Target, the transcriptional regulator MraZ from Bacteroidota: MYQLLGEYPCKIDAKGRLRLPSGLIDQLPSDERDLFVINRGFEGCLNLYPKKVWDEKTVQINKLNEFDLNSRRFKRAFLNGASHLKKDGADRVNLPNGLLEFAGIKGEAVLAAVNDRVEIWSKEQWKSQMEIDPAEFAKLAQATLGNAGKEGSETAPPMT

Starting design, an 83-residue minibinder: SERVGEVLPGLFTMLIDSADLDPEVARTLEEMIEAVEGARSDREFRRAIERYSPRLVRAIADVPNPAEAASYARMLAVVLRSA

Modelled complex:
């Protein structure tokens, strides 16, 4: 679809409004710049989707096995925990207080683009992400190389 | 079963994020989720995690977008810590 780029320090005002960076907005198609959906991220961040991307995610969510209770519980949490956001004329979106509390965001946030969506982190949580545990990543890389039994060109995924 | 409940949200999240973008990641996750959900004991659960994790790491290594690959890797690290 498209690959959003960048990390953007942002501030959230006393009313819970976040001004979306122009550098991020300008990367979106002109007809996809005003409507968004936000929900809780697995890692304790928030996920911000352009509405069109959210609609595609909804198709994928609905493919999960409806006969499985865990899938149904996840689907309910993913969909019912989401909020529609509309960007105003000053490029702001209003973040629900419950989501800000979940993510530990008090006034400063980092918007980190991840392909077709944006992760919103508290400033403190974002600092923690930059201090990735090298021992755990090395174990993942060794498991890949050892299991392959091959000394080819397989490499561990990049860490940010 | 408690560990299944801790692990599955992360696996489902990665599956949803990868489904239209990273087919080998998505395919691996579909198989891994099935194995985790089918596990009838802690031993079978750990075996499912250990069986599919190396394949998932390799699939993540081939993801062209570095930020997406890093997101998958972080979620997988949480999953492995929970297992």
């Amino acid at each position: 679809m498209y690959q959003l780029l960048g990390e953007y320090p942002c501030k959230i005002d006393a009313k819970g409004r976040l001004r979306l960076p122009s550098g991020l907005i300008d990367q979106l198609p002109s007809d996809e710049r005003d409507l968004f959906v936000i929900n809780r991220g697995f890692e304790g961040c928030l996920n911000l989707y352009p509405k069109k991307v959210w609609d595609e995610k909804t198709v994928q969510i609905n493919k999960l096995n409806e006969f499985d209770l865990n899938s149904r519980r996840f689907k309910r949490a993913f969909l019912n925990g989401a909020s529609h956001l509309k960007k105003d004329g000053a490029d702001r979106v209003n973040l629900p207080n419950g989501l800000l509390e979940f993510a530990g965001i008090k006034g400063e946030a980092v918007l980190a683009a991840v392909n077709d969506r944006v992760e919103i982190w508290s400033k403190e949580q974002w600092k923690s992400q930059m201090e990735i545990d090298p021992a755990e990543f090395a174990k993942l890389a060794q498991a890949t190389l050892g299991n392959a039994g091959k000394e080819g060109s397989e490499t561990a995924p990049p860490m940010t | 079963s408690e560990r299944v409940g801790e692990v599955l949200p992360g696996l489902f999240t990665m599956l949803i994020d990868s489904a239209d973008l990273d087919p080998e990641v998505a395919r691996t996750l579909e198989e891994m989720i099935e194995a985790v959900e089918g596990a009838r004991s802690d031993r079978e659960f750990r075996r499912a995690i250990e069986r599919y994790s190396p394949r998932l790491v390799r699939a993540i290594a081939d993801v062209p977008n570095p930020a997406e690959a890093a997101s998958y890797a972080r979620m997988l690290a949480v999953v492995l810590r929970s297992a």

The site combines nonpolar and charged surfaces. Binder helix 1 lies against target F42, I61, L64 and F74, with K57 and Q60 alongside. Binder helix 4 also reaches F42 and forms salt bridges with target E43, R117 and E119, while helices 3 and 4 together meet target F137, L140 and T144. All structures and binding changes here are a computer model's predictions, not laboratory observations. Each design modifies the parent sequence, meaning the best one up to that point.

## Design 1: A69M

What happens when A69M lengthens a side chain in helix 4?

Result: It is expected to hurt greatly. Binder A69 has no consistent target contact, and with methionine the model cannot place the binder reliably. There may be too little room for the larger residue. The parent sequence stands.

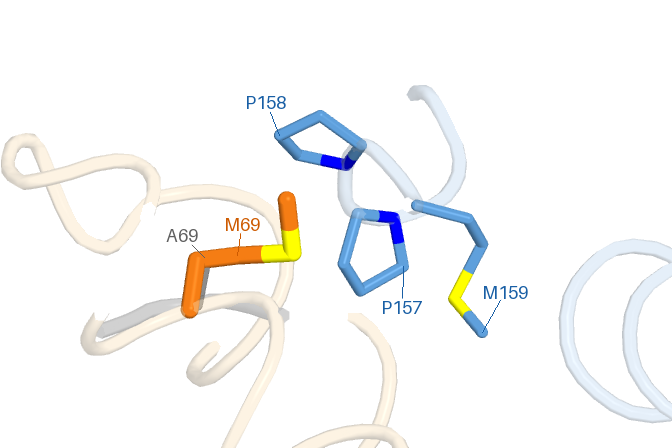
A69M overlaid on the parent's pose, with the old side chain in gray, the new in orange, and target P157, P158 and M159 in blue. Only one of the repeated predictions is pictured each time, with dashes for its possible hydrogen bonds; some don't hold up in repeat predictions, and the text doesn't count them.

## Design 2: N65S

How does N65S, in the loop before helix 4, affect binding?

Result: Binding is far less likely, by the model. Binder N65 only grazes target Q3 and N115, yet the serine version finds no dependable placement. Such light contacts do not explain the loss, so asparagine may matter for the loop's shape. N65 stays.

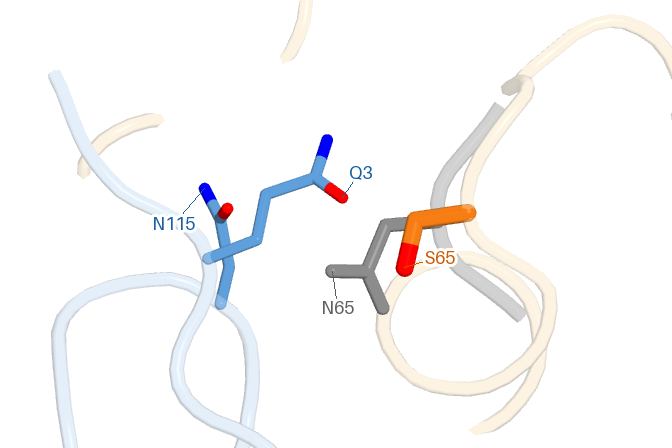
N65S overlaid on the parent's pose, beside target Q3 and N115.

## Design 3: T13F

What does T13F do in helix 1?

Result: It is expected to enhance affinity. Threonine touches target F42, whereas phenylalanine reaches G41, F42, F74 and F78. The ring probably fills an aromatic hollow that the small, polar threonine leaves open. Binder I16 also gains contact with target F74, though binder R74 loses its hydrogen bond to Q129. T13F joins the parent sequence.

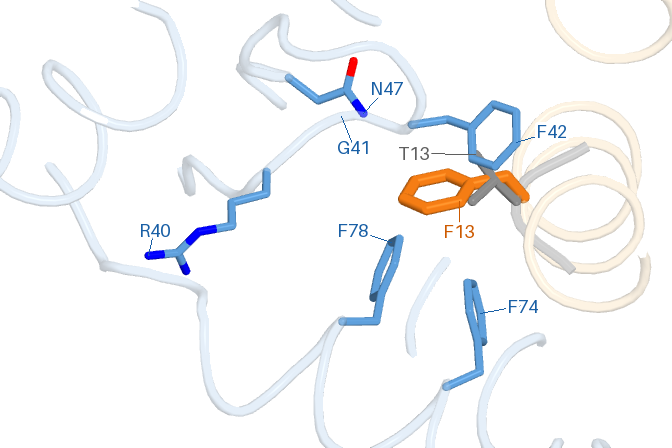
T13F among target G41, F42, F74 and F78.

## Design 4: D17L

What follows when D17L removes a charge from helix 1?

Result: A large drop in affinity is expected. Aspartate makes a salt bridge with target R117 and a backbone hydrogen bond to K57. Leucine instead meets target Q60, I61 and F74 as the binder moves, and binder F12 loses target L64 and N70. Both the lost charge pair and the displacement may contribute. The parent sequence is unchanged.

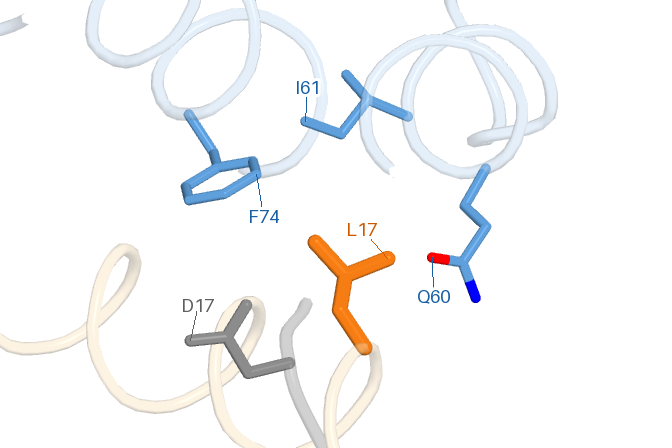
D17L near target Q60, I61 and F74, with the old binder overlaid on the new pose.

## Design 5: F12H and D17L

How do F12H and D17L fare together in helix 1?

Result: The pair is expected to help. Binder F12 touches target L64, N70, S71 and F74, of which histidine keeps only F74. The binder repositions, and L17 lies against target Y49 and R117, giving up the salt bridge but keeping the backbone bond to K57. Binder D20 gains a salt bridge with K57.

Only F12H separates this from Design 4, so the smaller, more polar ring may permit a placement that suits leucine. Its effect without D17L is untested. Both replacements are carried forward.

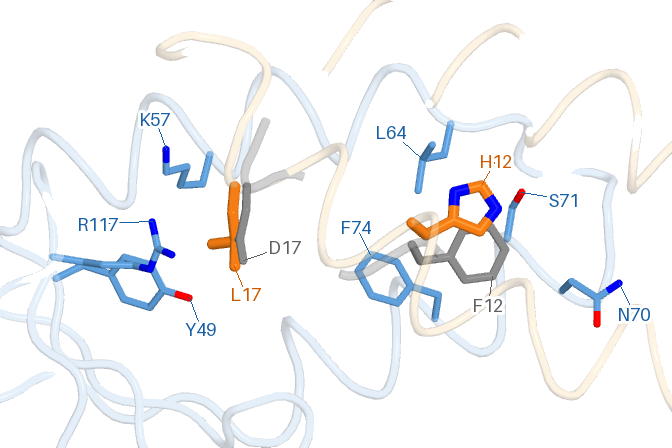
F12H and D17L with target Y49, K57, F74 and R117.

## Design 6: E50A

Does E50A in helix 3 alter binding?

Result: Little change is expected. Glutamate brushes target N147 and alanine brushes L145, suggesting a peripheral position where neither contributes much. The parent sequence keeps E50.

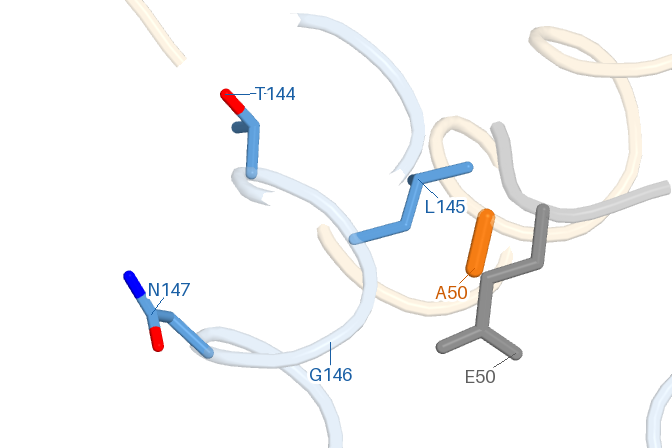
E50A near target T144, L145 and N147.

## Design 7: L21H and R46Y

What comes of L21H, in the loop after helix 1, with R46Y in helix 3?

Result: The model makes this design less likely to bind. Histidine retains leucine's contacts with target N115 and D116, adding M1 and a hydrogen bond to D116. However, the binder moves, and target K57 loses both its backbone bond with binder L17 and its salt bridge with D20. These losses may outweigh the new bond. Binder position 46 has no lasting target contact in either form, but its share of the effect is unknown. Neither replacement is kept.

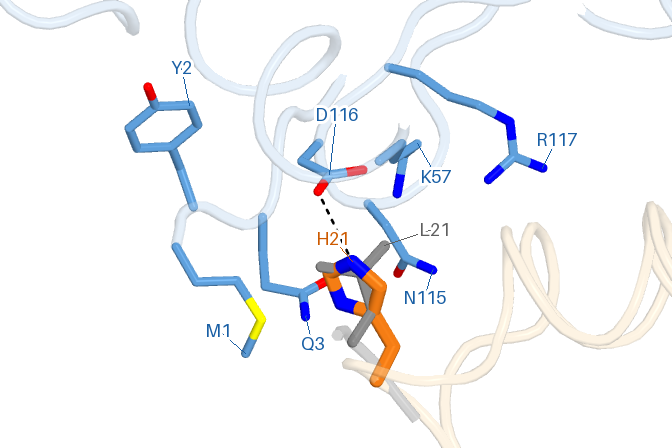
L21H with target M1, K57, N115 and D116.

## Design 8: N65M

What if N65M puts a nonpolar side chain in the loop before helix 4?

Result: It is expected to reduce affinity sharply. Asparagine has only glancing contacts with target L4, L5 and N115, while methionine leaves the binder's placement uncertain. As with serine, a structural cause is plausible, since asparagine often caps the start of a helix. N65 remains.

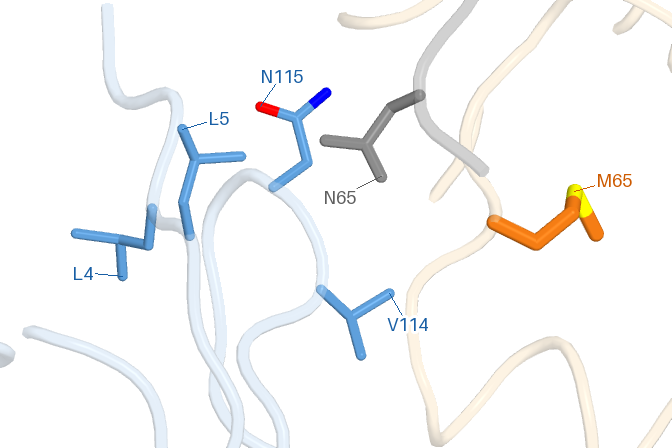
N65M overlaid on the parent's pose, near target L4, L5 and N115.

## Design 9: S41I and R74Y

How does the binder respond to S41I in a loop and R74Y in helix 4?

Result: It is much less likely to bind, by the model, and no reliable complex emerges. Binder S41 has no regular target partner, but R74 forms a salt bridge with target E119 and touches Q129 and I132. Tyrosine cannot supply that charge, and isoleucine might also disturb the loop, so the cause cannot be assigned to either. Both are dropped.

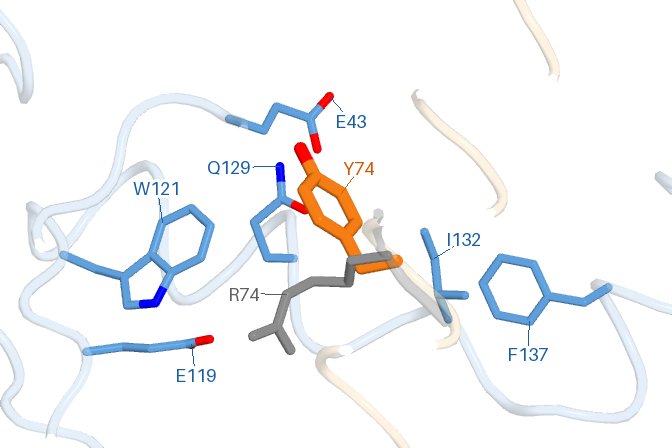
R74Y overlaid on the parent's pose, with target E43, E119, Q129 and I132.

## Design 10: L17I and L80V

What is the effect of L17I in helix 1 plus L80V in helix 4?

Result: Together they are expected to hurt. Isoleucine keeps leucine's contacts with target Y49, K57 and R117. Binder L80 skims target L140, A141 and T144, while valine sits more firmly against A141, T144 and L145. Binder E68 gains a salt bridge with target R117, and binder R74 loses I132. These contacts do not account for the decline. Both leucines stay.

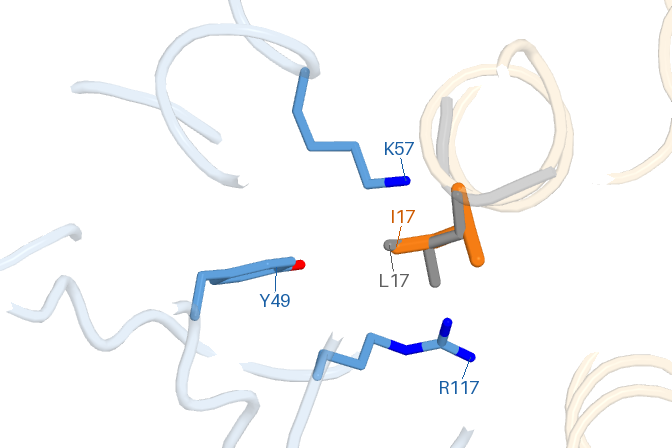
L17I beside target Y49, K57 and R117.

## Design 11: M75I

Does the branched side chain of M75I matter in helix 4?

Result: Predicted affinity is about the same. Both residues rest against target F42, which apparently accepts either nonpolar shape. Binder L17 loses target Y49 without an evident net cost. M75 is retained.

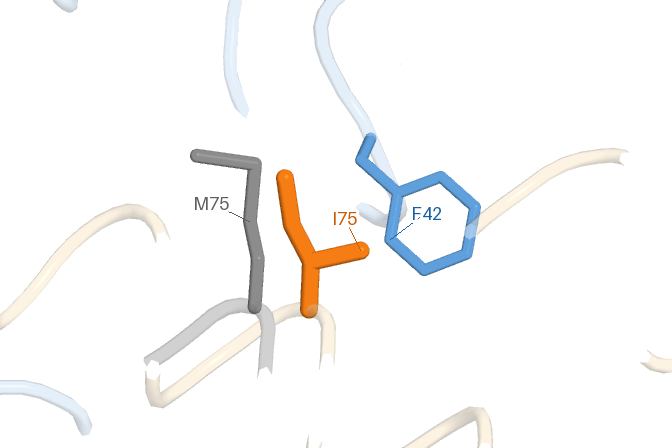
M75I beside target F42.

## Design 12: A73Y

What does A73Y, adding a ring to helix 4, do?

Result: It is expected neither to help nor to hurt. Alanine already touches target F137, and tyrosine finds no further partner, while binder L21 loses target N115. There seems to be room for bulk but no reward for it. The parent sequence keeps A73.

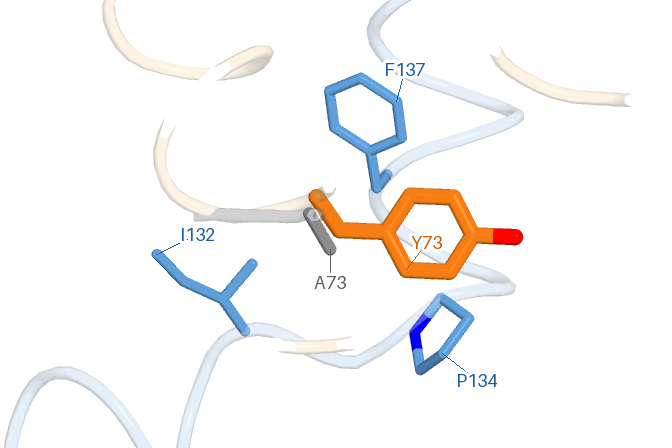
A73Y near target I132, P134 and F137.

## Design 13: N65E and M75R

How do two new charges fare, N65E in the loop and M75R in helix 4?

Result: They are expected to reduce affinity greatly. Glutamate, like asparagine, makes only faint contact around target L5 and N115. As the binder moves, arginine trades methionine's contact with target F42 for a backbone hydrogen bond to E43 and a salt bridge with E119, but comes near the positive R117. Repulsion, lost nonpolar contact or the removal of binder N65 could each be responsible. Neither replacement is adopted.

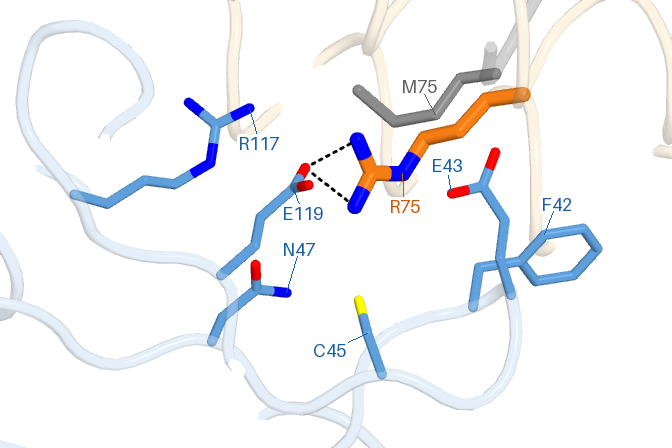
M75R among target F42, E43, R117 and E119.

## Design 14: G10Y

What happens when G10Y adds a side chain to helix 1?

Result: By the model, binding becomes far less likely. Glycine scarcely reaches target F42, whereas tyrosine lies against it and hydrogen-bonds to its backbone. Yet the binder is displaced, separating its L17 from target Y49 and breaking the salt bridge between its D20 and target K57. The added bulk may push helix 1 away from better contacts. G10 stays.

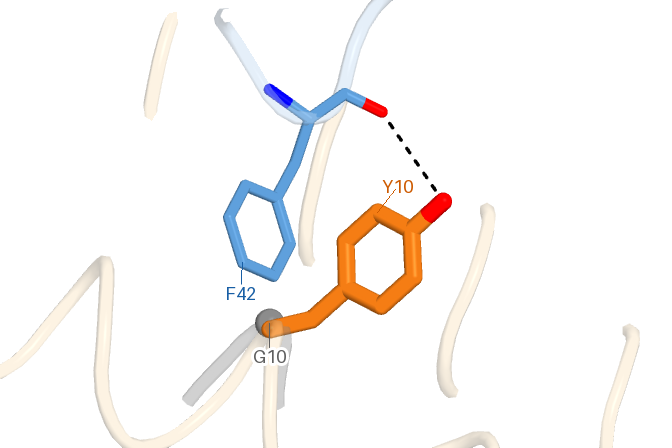
G10Y next to target F42.

## Design 15: P9F

How does P9F in helix 1 change the prediction?

Result: Affinity is expected to improve. Proline only brushes target F42 and F74, while phenylalanine settles against both and against A77. In the adjusted placement, binder H12 gains target L64 and N70 and a hydrogen bond to target S71, although binder L21 loses N115 and binder R74 loses I132. Fuller coverage of the aromatic patch probably helps, and removing proline may also steady the helix. P9F enters the parent sequence.

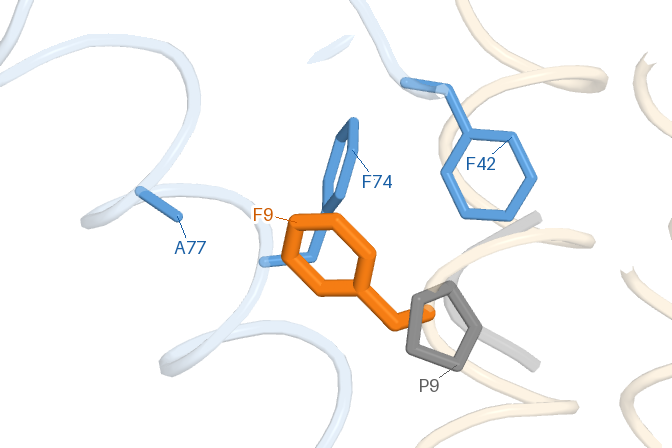
P9F with target F42, F74 and A77.

## Design 16: L8P and L76H

What results from L8P in helix 1 with L76H in helix 4?

Result: The design is about as likely to bind, by the model. Proline keeps leucine's contact with target N70. Histidine gives up L76's contact with target F137, as do binder V57 and A73 when the binder moves. A new hydrogen bond from binder E37 to target N70 may offset this. Neither replacement is carried forward.

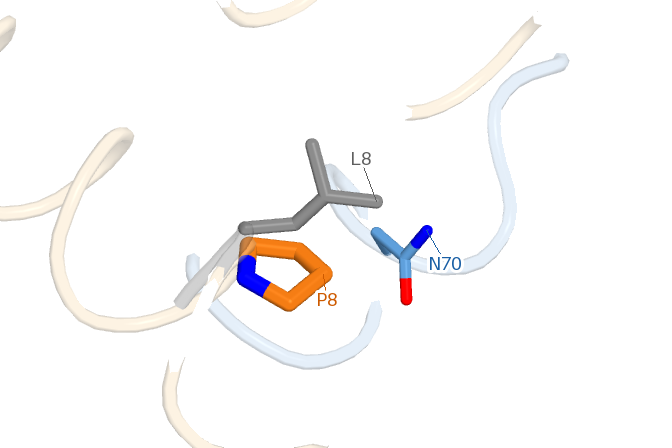
L8P beside target N70.

## Design 17: E37T

Does E37T in helix 2 make a difference?

Result: Essentially none is predicted. Glutamate sits near the similarly negative target D68, which neutral threonine just grazes. The repulsion may be weak, perhaps because water screens it. The parent sequence is retained.

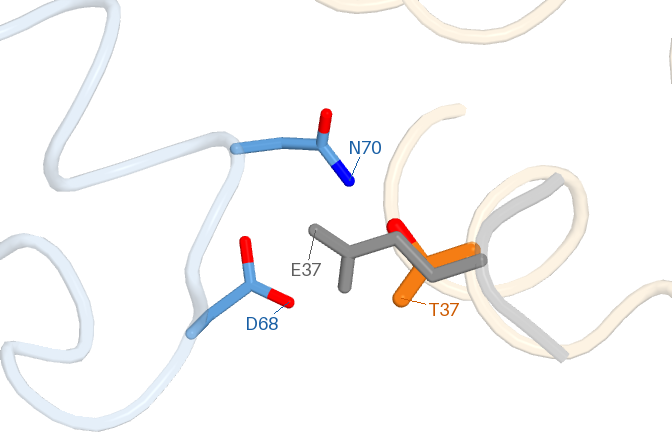
E37T near target D68 and N70.

## What MraZ wants from a binder

The best overall is Design 15, which carries P9F, F12H, T13F and D17L. The model is confident in its interface and makes it far more likely to bind than the starting design.

Final sequence: SERVGEVLFGLHFMLILSADLDPEVARTLEEMIEAVEGARSDREFRRAIERYSPRLVRAIADVPNPAEAASYARMLAVVLRSA

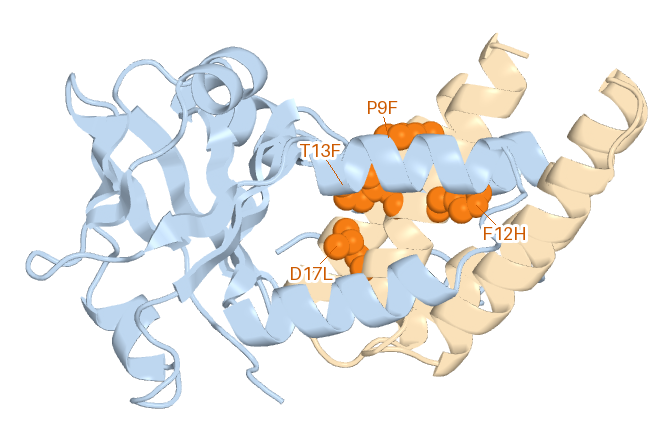
The final complex, with the target in pale blue, the binder in pale orange and the side chains that differ from the start as orange spheres.

The predictions favor a largely nonpolar face on binder helix 1. Aromatic rings at positions 9 and 13 cover the target patch around F42 and F74, supported by binder I16. Histidine at 12 and leucine at 17 are favored as a pair, since the same leucine is expected to hurt badly alongside F12. At the edge, binder D20 pairs with target K57.

On helix 4, the favored design matches polar with polar: binder S71 hydrogen-bonds to target R117 and E119, and binder R74 forms salt bridges with E43 and E119, though neither is tested alone. Binder position 75 accepts methionine or isoleucine against target F42. Replacements at binder positions 37, 50 and 73, or at 8 and 76 together, bring no predicted gain.

The predictions argue against replacing binder N65, adding bulk at G10 or A69, and the combinations that remove R74's charge or put a charge at 75. They also disfavor L21H with R46Y, and L17I with L80V. A new hydrogen bond or salt bridge is not enough by itself, because the modelled outcome depends on how the rest of the interface settles around it.